The starting design, a 63-residue minibinder, could not be placed with confidence anywhere on its target, an endonuclease (the sequence may cover just one domain). All structures and binding outcomes described here were predicted by computer, and none was measured in an experiment.

Starting binder: MIIKVRLEAVLRHKGREIRVTTEFNFDEDLDEEDQLLQRQQFVEEILAFRENIFDSFKHLLNQ

Target: MQPNEIWKDIQGYEGLYQVSTLGRVRSLDRLIKSRYGNFRKITGKIIKPNKIWSGYLRISLWKQQQVEYKSLHRLVAETFIPNPQNLPCVNHKDEVKSNNSVSNLEWCTWRYNANYGTRNERFSKKKINHPKMSKAVVQCREDGTLISTFESAKEAERQTGINNANIISCCIGRRSFLTAGGYKWRYKNE

Predicted structure:
């Protein structure tokens, strides 16, 4: 339990917005100029974050007729957690993307962040070739006709020369990765 | 080397204008596997930006 919530100005938005150690963002009291030349007071409030498709929270910051959306977990980490090694990613220790308390966040590498959610599956790898850990992939023509099945994306790369990372991107259904090597790919039984 | 990618949309309604922005850092010095992870994240940023545009459009209509 943190005894007190600590608030700091958001860089570039000093006097406008603050972020807290509990992952909250507030707007501050401020004056804005009306079209008639006099000032209107805007009262500060706690800002409700937006949840995006991936489950991460984003916050909207308004300044001079512009709105900038910022990643909430990164904003908290950048404000409160030193990053002397200049690591690129912020990980949620409890794997709950809405828990942006500073105690739940850590700077990390791309590899660490990508593999964190599969950690228990990797430890379960002592059961070698567990179907969920080594998902078979299916190579298809663009019309959907089955060509080959491989025991993994790595095995498909060994036999076809097609980059396994691109094969995986097709299998997970990212819209910009419709094909790899001229073929459609999907996980077996998906 | 870090490449900064700025996404921007300009929304106009009844003489009012809102500029919607987000920024993504793109590291060009990553190995192949990390480049894939970064490209996947870039796609996520584009999809999030689409949602941000719709949210800001609602905001513009309420002004």
């Amino acid at each position: 339990m943190q005894p007190n919530e600590i608030w700091k100005d958001i860089q570039g938005y000093e006097g406008l917005y603050q972020v807290s150690t509990l992952g909250r963002v507030r707007s501050l009291d401020r004056l804005i100029k009306s079209r008639y030349g006099n000032f209107r007071k805007i009262t500060g409030k706690i800002i409700k974050p937006n949840k995006i498709w991936s489950g991460y929270l984003r916050i909207s910051l308004w300044k001079q007729q512009q709105v900038e959306y910022k990643s909430l977990h990164r904003l908290v980490a950048e404000t409160f957690i030193p990053n002397p090694q200049n690591l690129p990613c912020v990980n949620h220790k409890d794997e709950v993307k809405s828990n942006n308390s500073v105690s739940n966040l850590e700077w990390c590498t791309w590899r660490y962040n990508a593999n964190y959610g599969t950690r228990n599956e990797r430890f379960s790898k002592k059961k070698i070739n567990h179907p969920k850990m080594s998902k078979a992939v299916v190579q298809c023509r663009e019309d959907g006709t089955l060509i080959s099945t491989f025991e993994s994306a790595k095995e498909a790369e060994r036999q076809t020369g097609i980059n396994n990372a691109n094969i995986i991107s097709c299998c997970i259904g990212r819209r910009s990765f419709l094909t790899a090597g001229g073929y459609k790919w999907r996980y077996k039984n998906e | 080397m870090i490449i900064k990618v700025r996404l921007e949309a300009v929304l106009r309604h009844k003489g009012r204008e809102i500029r919607v922005t987000t920024e993504f850092n793109f590291d060009e010095d990553l190995d192949e596997e990390d480049q894939l992870l970064q490209r996947q994240q870039f796609v996520e940023e584009i999809l999030a930006f689409r949602e941000n545009i719709f949210d800001s459009f609602k905001h513009l209509l309420n002004q």

Each design was made from the best one so far, called the parent, and every mutation was in the binder.

D34E, in the binder's helix, gave a predicted gain. The binder now settled into a defined position, with E34 lying against target W110 and R111 and hydrogen-bonding to the backbone of R111. Glutamate carries the same charge as aspartate on a side chain one carbon longer, and the extra reach probably let its carboxylate meet the backbone of this target helix. This design became the parent.

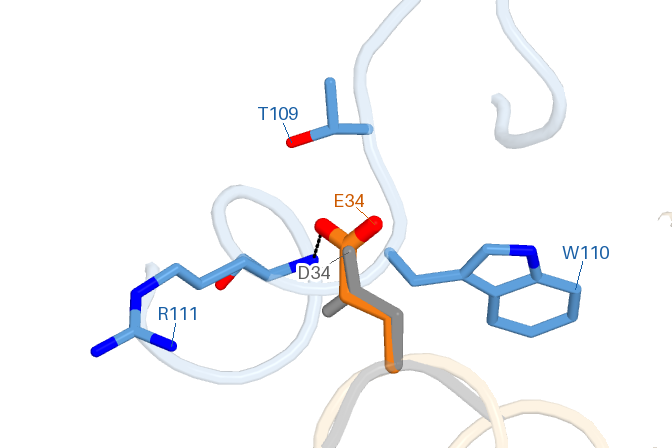
D34E beside target T109, W110 and R111, with the old side chain in gray, the new one in orange and target residues in blue. Dashes in these pictures mark polar contacts in a single prediction; the text follows the consensus of the predictions, so the two can differ.

A48T, farther along the helix, outperformed the parent in silico. Alanine had rested against target I52 and R58. Threonine kept those contacts and added a hydrogen bond to target W53, so its hydroxyl, which alanine lacks, may have supplied the gain. The binder also shifted, giving up hydrogen bonds from its second strand: those of T21 and T22 to the backbone of target Y69, and that of T22 to target R58. The mutation was carried forward.

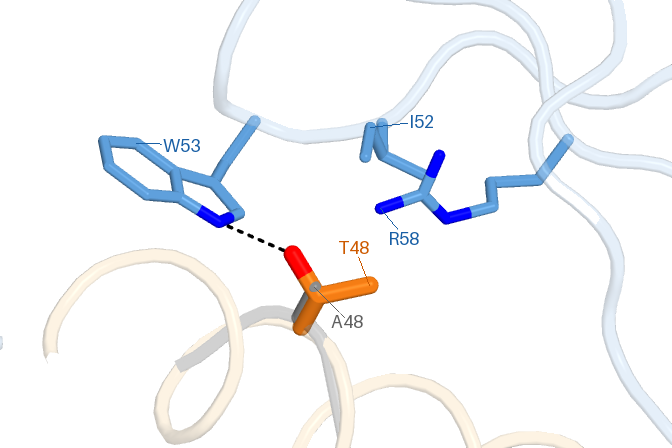
A48T with target I52, W53 and R58.

With L37K, also in the helix, predicted affinity fell steeply. Leucine had nestled against target W110 and A114, whereas the lysine variant had no reliable placement at all. An indole ring and a methyl group offer a charged amine little to replace the water it must shed, and nearby target R111 is itself positive. The site therefore appeared to need a hydrophobic side chain, and L37 was retained.

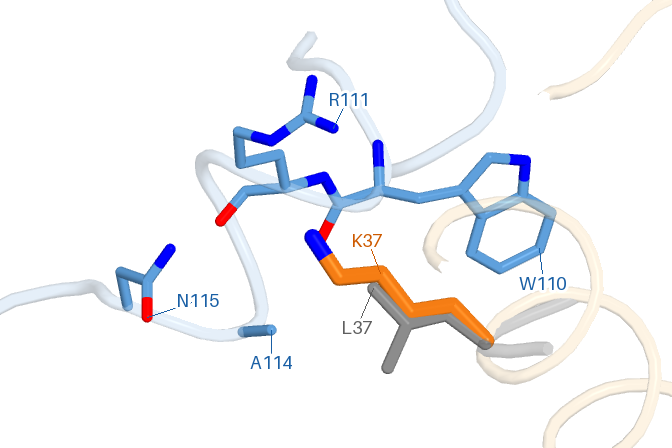
L37K among target W110, R111, A114 and N115.

R50F was predicted to be neutral. Neither arginine nor phenylalanine at this helix position made a lasting contact with the target, which probably explained why exchanging a positive charge for an aromatic ring mattered so little. The parent was unchanged.

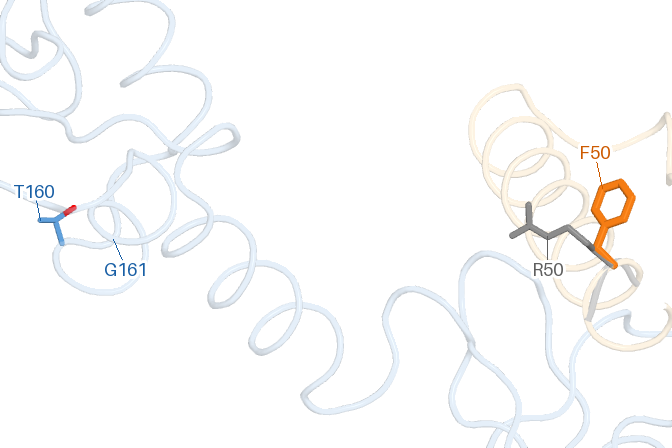
R50F shown with target T160 and G161.

N52D was predicted to be beneficial. In the parent, this helix residue leaned on target Y69 and hydrogen-bonded to it through the binder's backbone. Aspartate, nearly the same shape as asparagine, preserved that arrangement and added a salt bridge to target R58, a plausible source of the gain. Elsewhere, binder T21 came against target Q66 and formed hydrogen bonds with the backbone of target V67 and Y69, while target W53 lost its contact with binder L47 and its hydrogen bond with binder T48. D52 was kept.

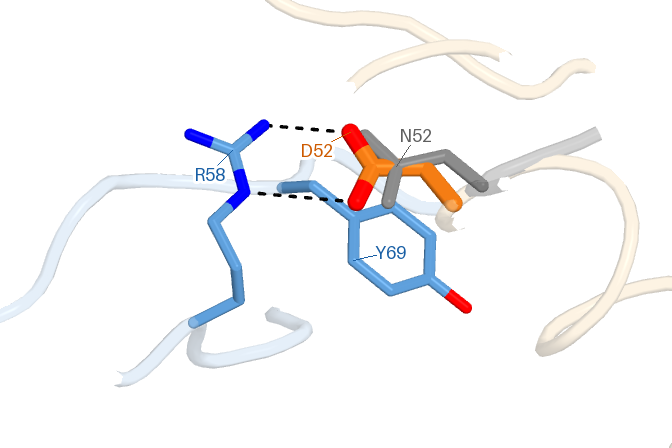
N52D next to target R58 and Y69.

T21G+S56A raised predicted affinity. In the second strand, glycine gave up threonine's contact with target Q66 and its side-chain hydrogen bond to the backbone of target V67. The main-chain pairing with target V67 and Y69 survived, as such bonds need no side chain. In the helix, alanine kept serine's backbone hydrogen bond to target Y69 and also made close contact with that tyrosine, whose ring suits a small nonpolar neighbor. Binder R6 gained a salt bridge to target E68, and binder L47 returned to target W53. Neither mutation was tried alone, so the credit could not be divided, and both entered the parent.

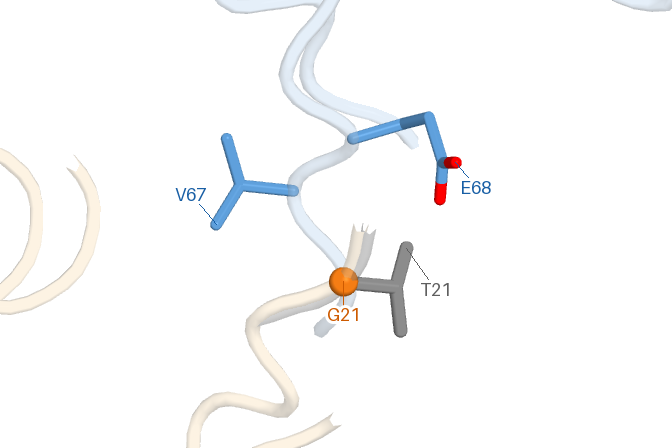
T21G alongside target V67 and E68.

D52V produced a large predicted loss. Valine still touched target Y69, but the salt bridge to target R58 and the backbone hydrogen bond to Y69 were gone. The binder moved, so that its E33 left target R111 and its E34 lost a hydrogen bond to the backbone of target W110. New contacts, binder L30 with target W110 and a salt bridge from binder E45 to target R58, did not compensate, nor did separating the like charges of binder E23 and target E68. The missing charge likely contributed, and valine's branched shape, less suited to this polar site, may have added to the cost. D52 stayed.

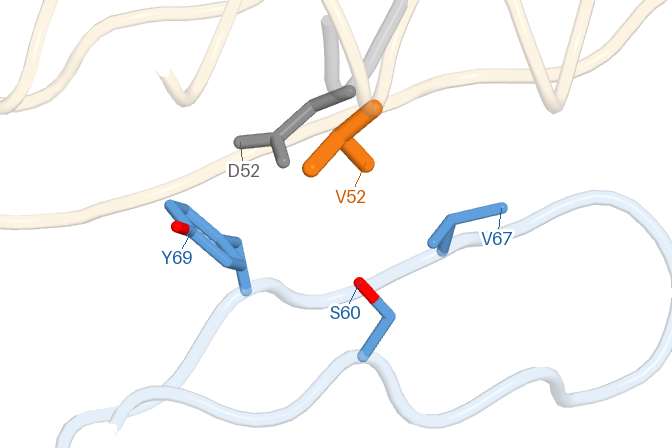
D52V with target S60, V67 and Y69.

E17A, in the second strand, left predicted affinity about where it was. Glutamate had only grazed target Q65, and alanine did the same, suggesting that the carboxylate contributed little to the interface. The mutation was not adopted.

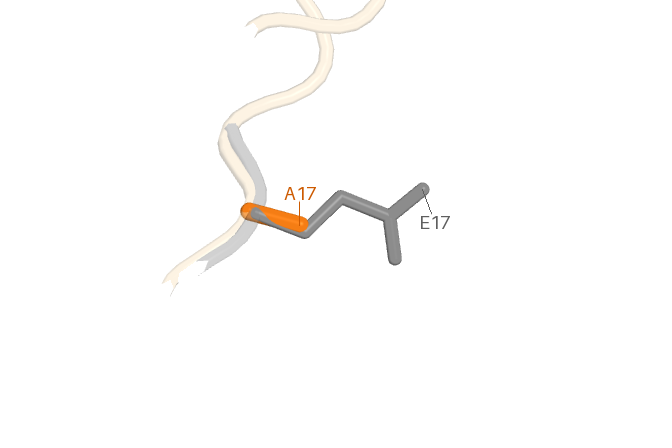
E17A, with no target residue near enough to be drawn.

Q38W underperformed the parent in silico by a wide margin. Both side chains at this helix position lay against target W110, but with tryptophan the binder changed its seating. Binder E33 lost its salt bridge and close contact with target R111, and binder E34 lost its hydrogen bond to the backbone of target W110. Instead, binder I2 met target N86 and P88, and binder N25 also reached P88. The bulky indole probably could not fit beside W110 without displacing the binder's glutamates. The parent kept Q38.

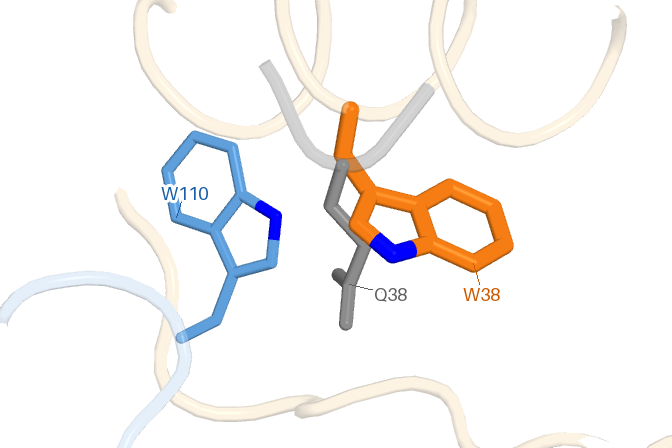
Q38W beside target W110.

E17R brought no appreciable predicted change. Arginine, like glutamate, merely brushed target Q65, although the binder shifted and its E23 moved away from the like charge of target E68. With negative, neutral and positive side chains all faring alike, charge at binder position 17 seemed unimportant. E17 remained.

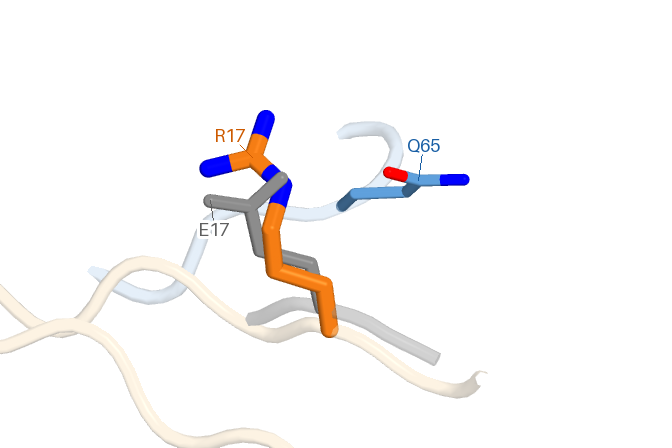
E17R near target Q65.

E34Q+H59Y was predicted to be strongly deleterious. In the parent, E34 hydrogen-bonded to the backbone of target W110 and R111, lay against both and formed a salt bridge with R111, while H59, at the other end of the binder's helix, rested on target W62. The variant could no longer be positioned with any confidence. Glutamine has glutamate's length but lacks its charge, so a weakened anchor would fit the earlier result with D34E. The larger tyrosine could also have fitted poorly at target W62, and this design did not separate the possibilities. Both mutations were discarded.

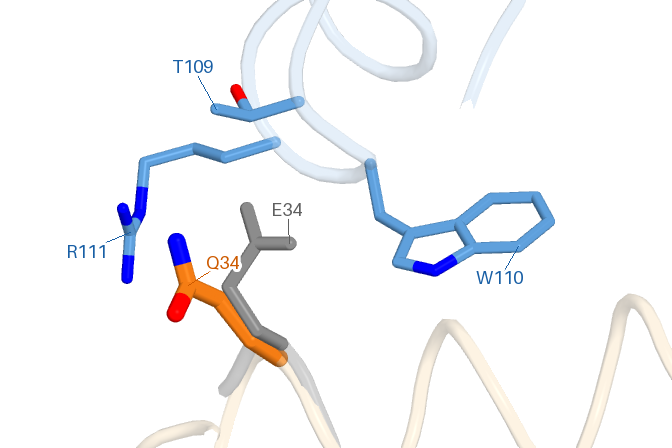
E34Q with target T109, W110 and R111.

I3S+K14E+Q41G+L47I yielded a predicted gain. Binder positions 3, in the first strand, and 14, in a loop, had no persistent target contact before or after. In the helix, isoleucine took over leucine's contact with target W53, and glycine only skimmed target W110 where glutamine had pressed against it. Binder F24 now reached W110, and binder E45 formed a salt bridge with target R58. Removing the glutamine side chain may have made room for the ring of F24, but no variant isolated any of these mutations. All four were carried forward.

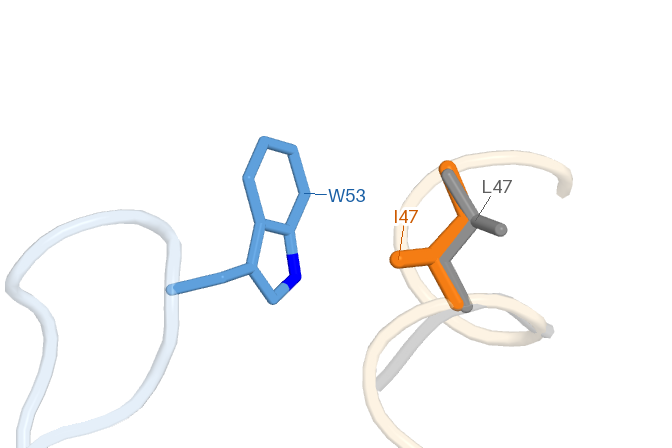
L47I against target W53.

For I2F+R19Q+D52N+A56E, predicted affinity dropped sharply. In the binder's strands, F2 made fuller contact with target N86 than isoleucine had. Q19 touched and hydrogen-bonded to target Q66 and kept the main-chain pairing with target V67, but lost the pairing with target Q65. In the helix, N52 stayed against target Y69 without the backbone hydrogen bond to it or the salt bridge to target R58. E56 contacted target V67 and Y69, bonding to Y69 through its side chain instead of its backbone. The binder shifted, separating its T22 and T48 from target R58 and loosening its E33 from target R111. Undoing N52D probably cost something, and a long, charged residue in place of A56 may have crowded the site, but the loss could not be assigned to one mutation. None was kept.

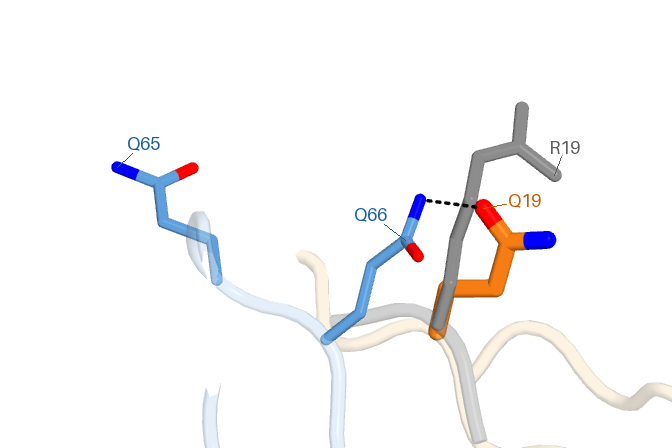
R19Q beside target Q65 and Q66.

Q38W, now made in the parent carrying G41, gave a large predicted loss. Tryptophan replaced glutamine against target W110, but binder F24 lost its contact with that residue, binder E34 lost its hydrogen bond to the W110 backbone, and binder E33 no longer lay against target R111. Similar disruption in two different parents supported the inference that tryptophan was too large here. Q38 was retained.

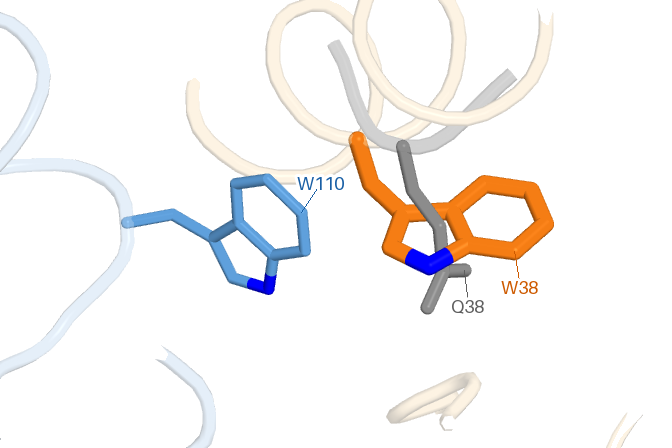
Q38W in the G41 background, with target W110.

D27N performed on a par with the parent in silico. This second-strand position had no consistent contact with the target as either aspartate or asparagine, so removing its charge presumably left the interface undisturbed. The mutation was set aside.

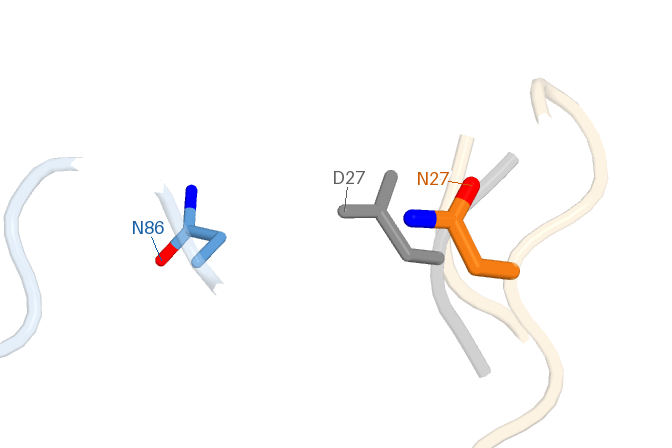
D27N shown with target N86.

The best design overall was I3S+K14E+T21G+D34E+Q41G+L47I+A48T+N52D+S56A. It far outperformed the starting design in silico, and its interface was modelled with confidence.

Final binder: MISKVRLEAVLRHEGREIRVGTEFNFDEDLDEEEQLLQRQGFVEEIITFREDIFDAFKHLLNQ

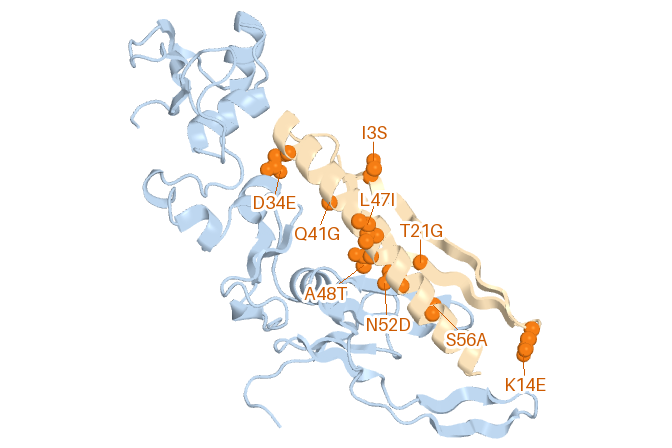
The whole final complex, with the target in pale blue, the binder in pale orange and side chains that differ from the start as orange spheres.

Taken together, the predictions favored a binder that gripped the target helix at W110, R111 and A114 with both acidic and hydrophobic side chains. Binder position 34 did best as glutamate, which reached the target backbone and joined binder D31 and E33 in salt bridges to R111. Hydrophobic L37, aromatic F24 and moderately sized Q38 gathered around target W110, with glycine accommodated at binder position 41.

Around target I52, W53 and R58, the favored binder offered an aliphatic residue at 47, a small hydrogen-bonding threonine at 48 and an aspartate at 52, which paired with R58 alongside binder E45. Binder E44 and E51 also lined target W53. Along target Q65 to Y69, it relied on main-chain pairing through R19 and G21, supported by a salt bridge from its R6 to target E68. Binder V20, D52, D55 and the small A56 surrounded target Y69, and binder I18 and H59 covered target W62, though many of these supporting residues were never varied individually.

The predictions disfavored a positive charge at binder position 37, a bulky ring at 38 and valine at 52, as well as the combinations that removed the negative charge at 34 or 52. The substitutions tried at 17, 27 and 50, which had little or no contact with the target, made no appreciable difference to predicted binding.